# A helical minibinder on a MobA-like NTP transferase domain

The surface we are covering is a long loop and the strands beside it, with acidic side chains, exposed backbone and a few nonpolar patches. It belongs to a MobA-like NTP transferase domain-containing protein from Actinomycetes, and an 88-residue minibinder lays three helices against it.

Here is the target: MPLPPLDLGAIILAGGTAARMGGVDKASIELHGRTLLTHTLDAVIDAGEVVVLGDWVATDRPVTFTREDPHHGGPVAGLLTGLDAFARSPRLVVVLAVDMPNVSMASLARLRAAVAERDGAVLCDLSGRRQLAMVLRADRLRAVRPAYGEEHGMPLHRLLDGLDLVDVPALGAEARDIDSWADLRDLAGPD

And here is the starting binder: MRSDEELRRRILRTLYAEDDDEEMREVRRRYREFSKVLAVFVNQLISILQSLSGILSSETIKSLIRRLEELYDIIAFAVAQRLLEASR

Predicted structure:
């Protein structure tokens, strides 16, 4: 008997290094005693399946770890690899990077509500720049999928241009990311 | 089924909320300690299944991983319910 469709899945792009922090693995950076990956997983607790694009690490819920092939294919290749890794086809998919630890369940609820009849919703910072924090209709994402092999090195905006997206302004520090030791100190607060 | 899954999501949203309820903070801490131990175990089994890609089909591996995730959810849900009931 086929399984019912999955209402919400999550793809977490955990690959990459923080060049301005000595090349460390961003997902393993700790804020308030918990890794950035763990903060991100908390935000997607509603997701029935989670796929993490990155190296295996201990987590506090089951996840599928995978990697785009070939490695370092960029966010589009990672996203599409994650989409293919779900055991159940999601209706909606959350796509998140790990470097915005203030993106929360409430943040994603706003994005989900904003999708309405469109193809998805994307978080935007104060300057209007789109962030790697979005909710997309999986069927629409599949419809704009590039031809085989073209996803490697493709800039994310090229994929998103094919989708009818709502820009959702960030509240408070939602769009604050960690790219430097100063950013980490700022988010951790005073000593 | 679908109502059970929605109830599970509501319970988990309560356990992962970041409000100032001091009483719930301890419940959340205990739940997270438990769920981490269980998740590490389940993720090791998932990793083993993924290493069998040369022997088992991708569809079989996904089916087995799904069953492991369902087992995790059943156990975690039962623990979450007991922790929330004990906090009343």

Every structure and every effect on binding described here is predicted by computation, not measured. At each step, a script makes one change to the incumbent, the best design so far.

## The second helix along the target's loop and strand

We begin with N43M, in the binder's second helix, and it underperforms in silico. The original asparagine hydrogen-bonds to the target's T59 and the backbone of V63. With methionine, the binder cannot be placed reliably. A thioether is a poor substitute for an amide, so the lost hydrogen bonds are a likely cause.

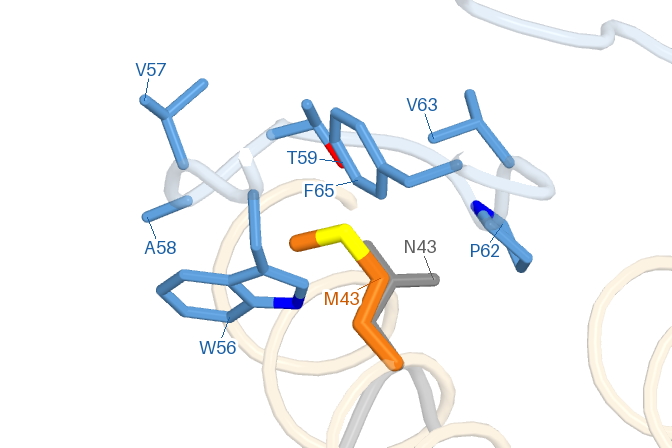
N43M overlaid on the earlier pose near target T59 and V63, with the old side chain gray, the new one orange and target residues blue. Throughout, dashed lines are the polar contacts of just the one model drawn; some don't hold up in repeat predictions, and the text doesn't count them.

Further along that helix, Q50D is expected to hurt. The glutamine donates a hydrogen bond to the backbone of target F65, in a strand. Aspartate is shorter and normally has no side-chain hydrogen to donate, which may be why the variant's pose is uncertain.

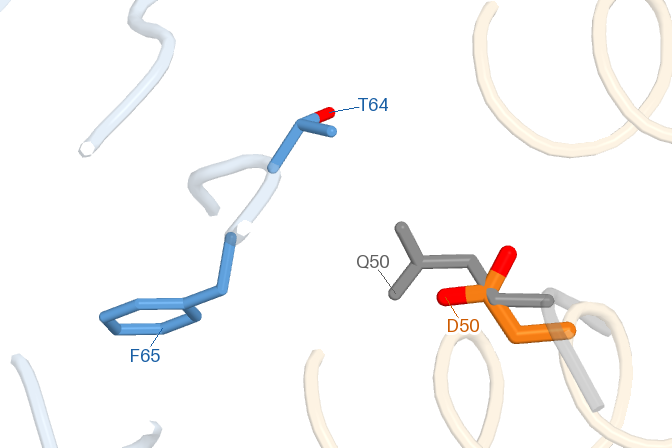
Q50D overlaid on the earlier pose, beside target T64 and F65.

Next comes I46L, which also underperforms in silico. The binder's isoleucine only grazes target P62 and V63, yet moving its branch point leaves no dependable model of the complex. Such light contacts do not explain the loss.

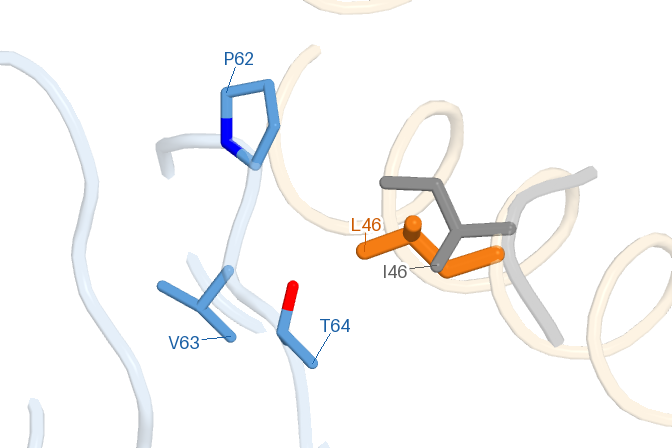
I46L overlaid on the earlier pose, near target P62, V63 and T64.

With K36L, the change is expected to hurt badly. The lysine, earlier in the second helix, rests against target D60, and the leucine variant has no trustworthy pose. Leucine keeps the hydrocarbon but drops the positive charge, plausibly a poor trade beside an aspartate.

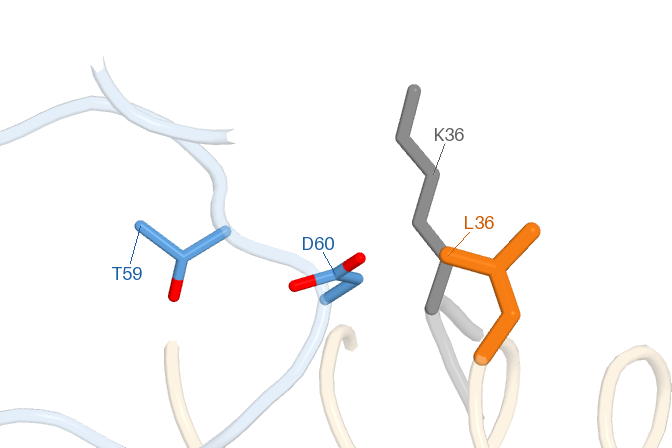
K36L next to target T59 and D60.

We return to binder position 43 with N43L, which underperforms by a wide margin in silico. Leucine is about the size of asparagine, but cannot hydrogen-bond to target T59 or V63, and again the placement is unreliable. Taken with methionine, this suggests that the site needs polar groups, and that filling the space is not enough.

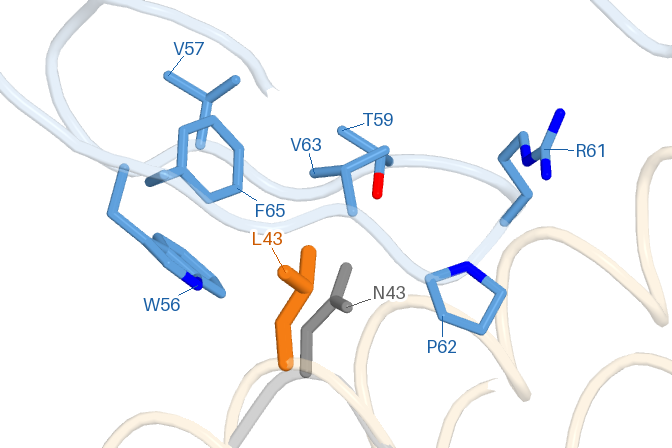
N43L overlaid on the earlier pose, among target T59, R61, P62 and V63.

Q50K is expected to hurt a great deal, and no convincing complex emerges. Lysine could in principle donate the hydrogen bond that glutamine makes to the backbone of target F65, but it is longer and charged. Since aspartate also fares poorly, the inference is that a neutral amide with this reach suits the strand. The starting design is still the incumbent.

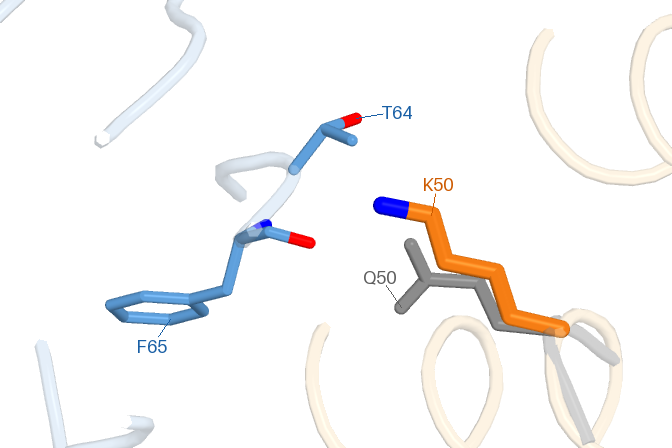
Q50K overlaid on the earlier pose, beside target T64 and F65.

## Around the target's W56 and P62

Now V40T, in the second helix, outperforms the incumbent in silico. Valine only brushes target A58 and T59, whereas threonine settles against target W56. It keeps valine's shape while exchanging a methyl for a hydroxyl, which may suit a partly exposed loop, although no new hydrogen bond appears. Elsewhere, binder R13 is no longer close to the like charge of target R112. We carry T40 forward.

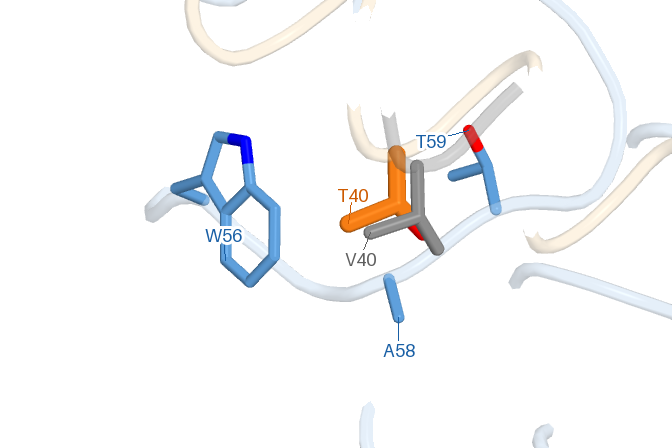
V40T with target W56, A58 and T59.

V42I, on the same helix, is expected to hurt. Both valine and isoleucine lean on the ring of target P62, so the contacts offer no clear explanation. The extra carbon may simply have too little room.

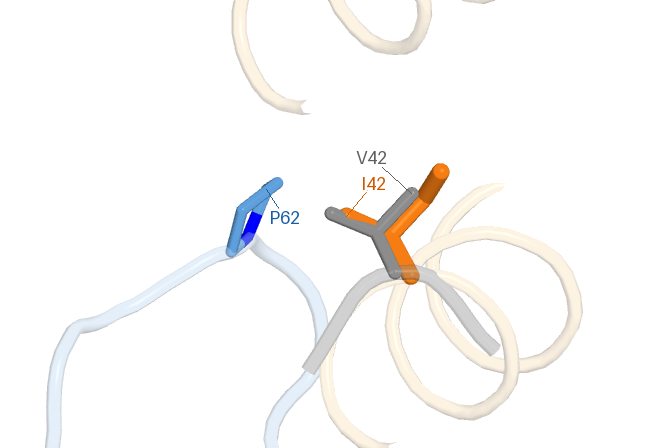
V42I against target P62.

At the same position, V42Y underperforms heavily in silico. Valine's contact with target P62 gives way to a complex that cannot be modelled with confidence. Aromatic rings often stack well on proline, but both larger residues lose here, which points to a tight space. Valine stays.

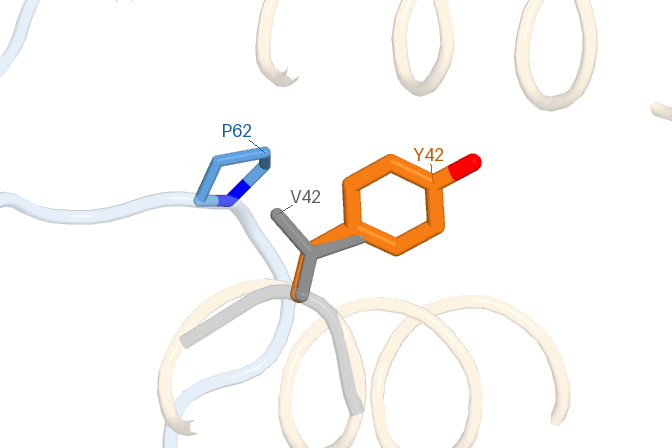
V42Y beside target P62.

## Polar contacts along the interface

Q50D comes up again, now on the incumbent carrying T40, and this time it is expected to hurt severely. As before, it removes the amide that bonds to the backbone of target F65, and the pose is in doubt. The direction holds in both backgrounds, strengthening the case for glutamine.

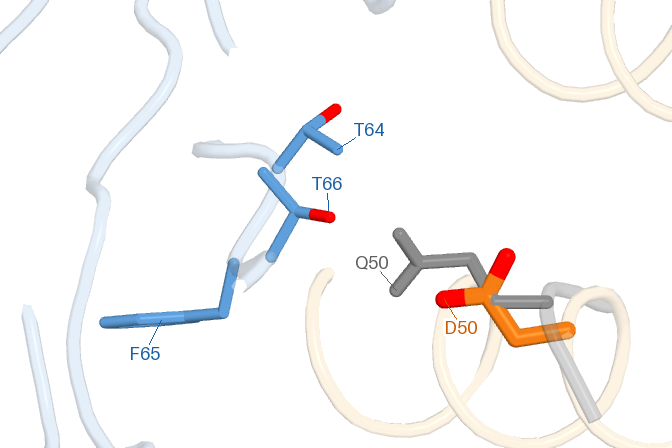
Q50D overlaid on the earlier pose, along target T64, F65 and T66.

The charge reversal R32E falls far short of the incumbent in silico. This arginine in the second helix forms salt bridges with target D42 and D60, though it also sits near target R34. Glutamate might suit R34, but it would face those carboxylates, and the variant finds no reliable placement. The acidic neighbours seem to matter more.

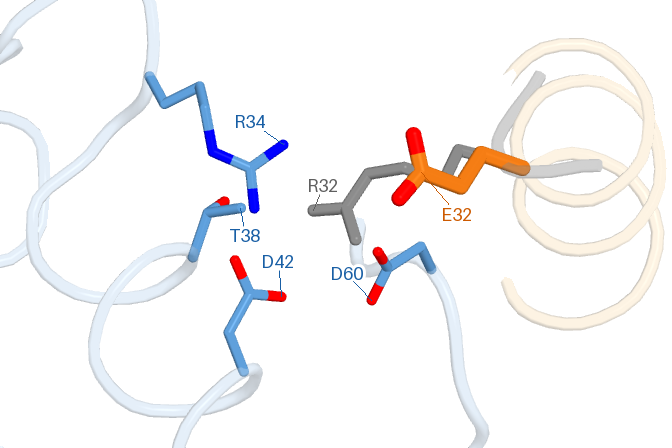
R32E amid target R34, D42 and D60.

In the binder's third helix, K62M is expected to do substantial harm. The lysine lies along target A85, F86 and A87 and hydrogen-bonds to the backbone of D84. Methionine offers a similar flexible chain without the amino group, and its binding arrangement is unresolved. That charged tip probably helps fix the helix in place.

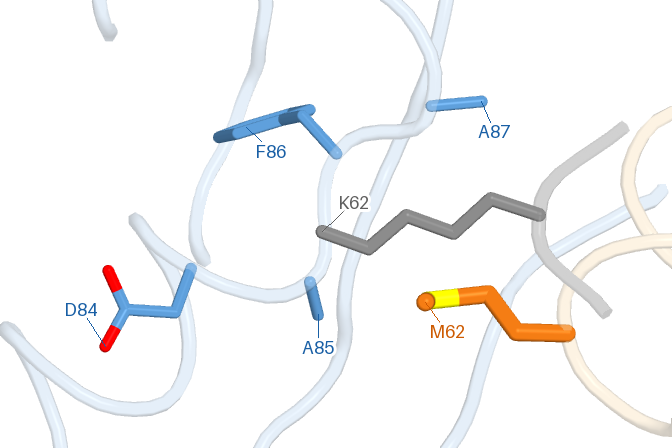
K62M alongside target D84, A85, F86 and A87.

Back on the second helix, S35I underperforms sharply in silico. Serine's small hydroxyl bonds to the backbone of target D60, while the isoleucine variant yields no credible pose. The change both removes the hydroxyl and adds branched bulk, and either could be responsible. None of these polar substitutions is kept.

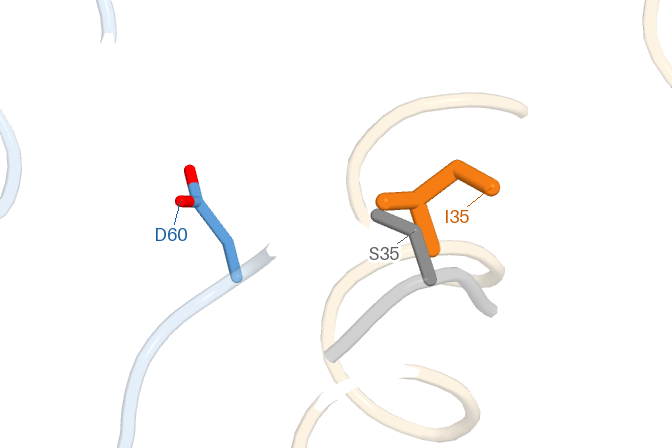
S35I next to target D60.

## The face of the third helix

L68I performs about the same as the incumbent in silico. Neither residue makes a lasting contact with the target, which fits the indifferent result. Binder R13 stops resting against target D46, at no evident cost, and we keep leucine.

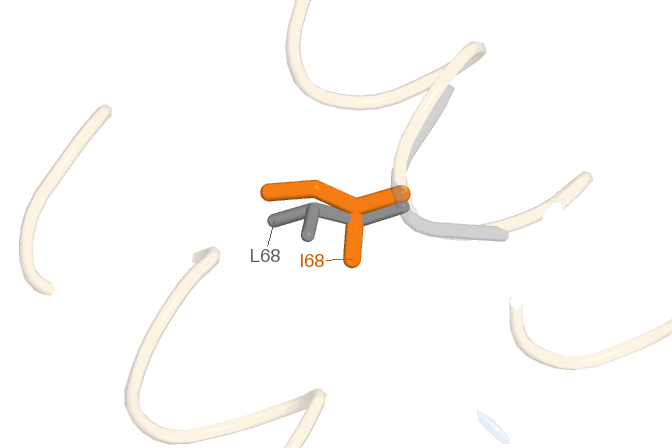
L68I, with no target residue close enough to be drawn.

One turn along, Y72F is expected to help. Tyrosine touches target P62 and hydrogen-bonds to the backbone of D60. Phenylalanine gives up that bond and lies against both R61 and P62. Around it, binder S35 gains packing with target D60 and binder E69 with target P62, while binder N43 loses its touch on P62 and binder K62 on target A85. Perhaps the ring sits better without a hydroxyl to accommodate, so a modelled hydrogen bond is not always worth keeping. F72 joins T40 in the incumbent.

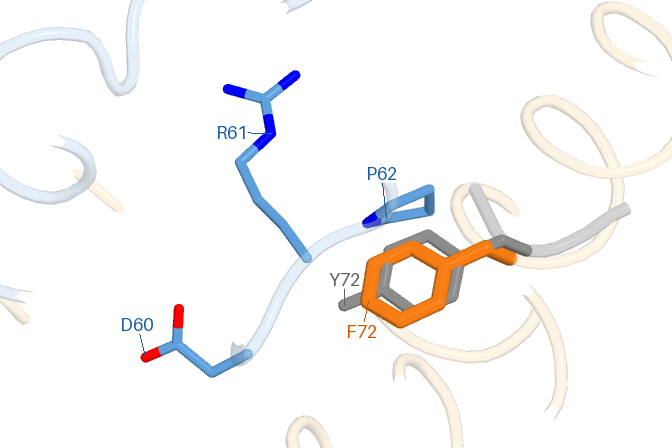
Y72F with target D60, R61 and P62.

E69I outperforms that incumbent by a wide margin in silico. The glutamate touches target P62, but holds its negative charge near target E49. Isoleucine removes the like-charge pairing and rests against E49 itself. Other contacts form too: binder N43 regains target P62, binder I46 meets target T64, and binder I65 meets target A87. A reasonable reading is that relieving the repulsion lets both helices settle closer. We carry I69 forward.

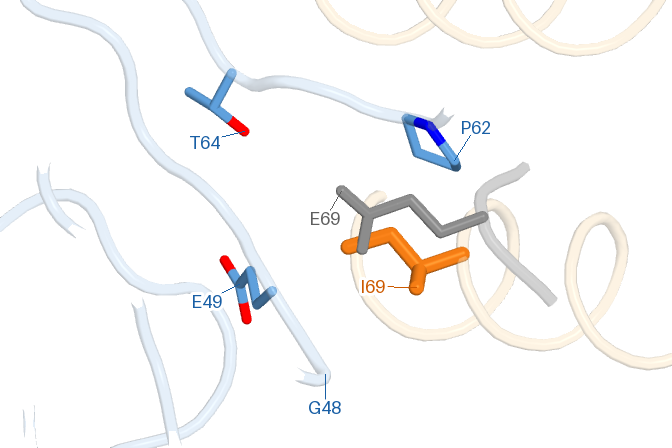
E69I near target E49, P62 and T64.

## Facing the target's D60 and R61

In the second helix, A39V is expected to hurt considerably. Valine touches target D60 and R61, just as alanine does, but the neighbours suffer. Binder Y16 loses its hydrogen bond to D60, and binder S35 loses both its packing and its backbone hydrogen bond there. The added bulk seems to disturb the fit around that aspartate.

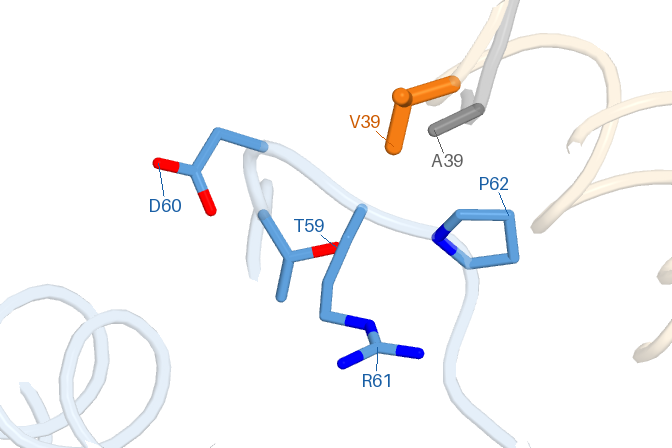
A39V facing target D60 and R61.

A39F underperforms in silico as well, though less severely. The ring keeps alanine's contacts with target D60 and R61 and adds P62, while binder K36 reaches target A58 and binder I69 reaches P62. In exchange, binder V42 loses P62, and binder F72 loses both R61 and P62. Size alone cannot rank the two substitutions, but each appears to displace useful neighbouring contacts. Alanine stays.

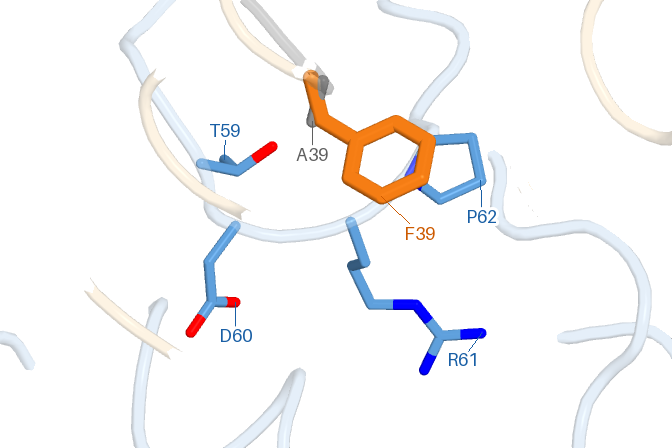
A39F facing target D60, R61 and P62.

## What this surface asks of a binder

The best design overall carries V40T/E69I/Y72F. It far outperforms the starting binder in silico, and its interface is predicted with confidence.

Here is its sequence: MRSDEELRRRILRTLYAEDDDEEMREVRRRYREFSKVLATFVNQLISILQSLSGILSSETIKSLIRRLIELFDIIAFAVAQRLLEASR

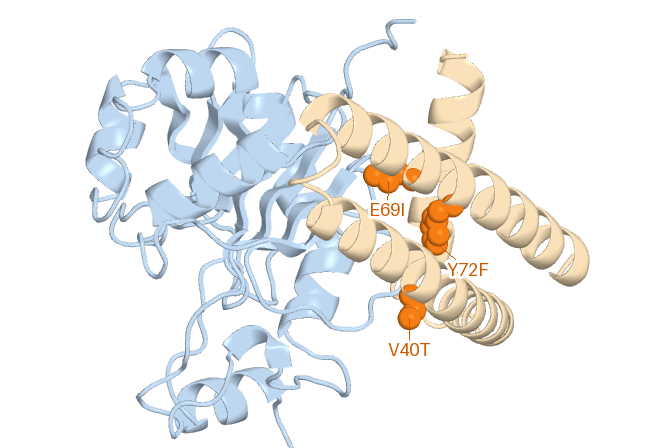
The whole final complex, with the target pale blue, the binder pale orange and the side chains that differ from the start as orange spheres.

The predictions favor polar side chains where the target exposes its backbone. On the binder, that means S35 for target D60, N43 for target T59, R61 and V63, Q50 for target F65, and K62 for target D84. They also favor positive charge at binder R32, facing target D42 and D60, and at binder K36, beside D60.

Between these anchors, the preference is for closely fitted packing: a small A39 against the target's loop, T40 against target W56, V42 and F72 around target P62, and I46 near target T64. The largest predicted gain comes from nonpolar I69 in place of an acid beside target E49. The binder's first helix adds contacts with target D42, I45, D46, D60 and M105, but no step tests its residues.

What the predictions advise against is negative charge facing the target's carboxylates, extra bulk at binder positions 39 and 42, a charged replacement for binder Q50, and hydrophobic replacements for the polar anchors at binder positions 35, 36, 43 and 62.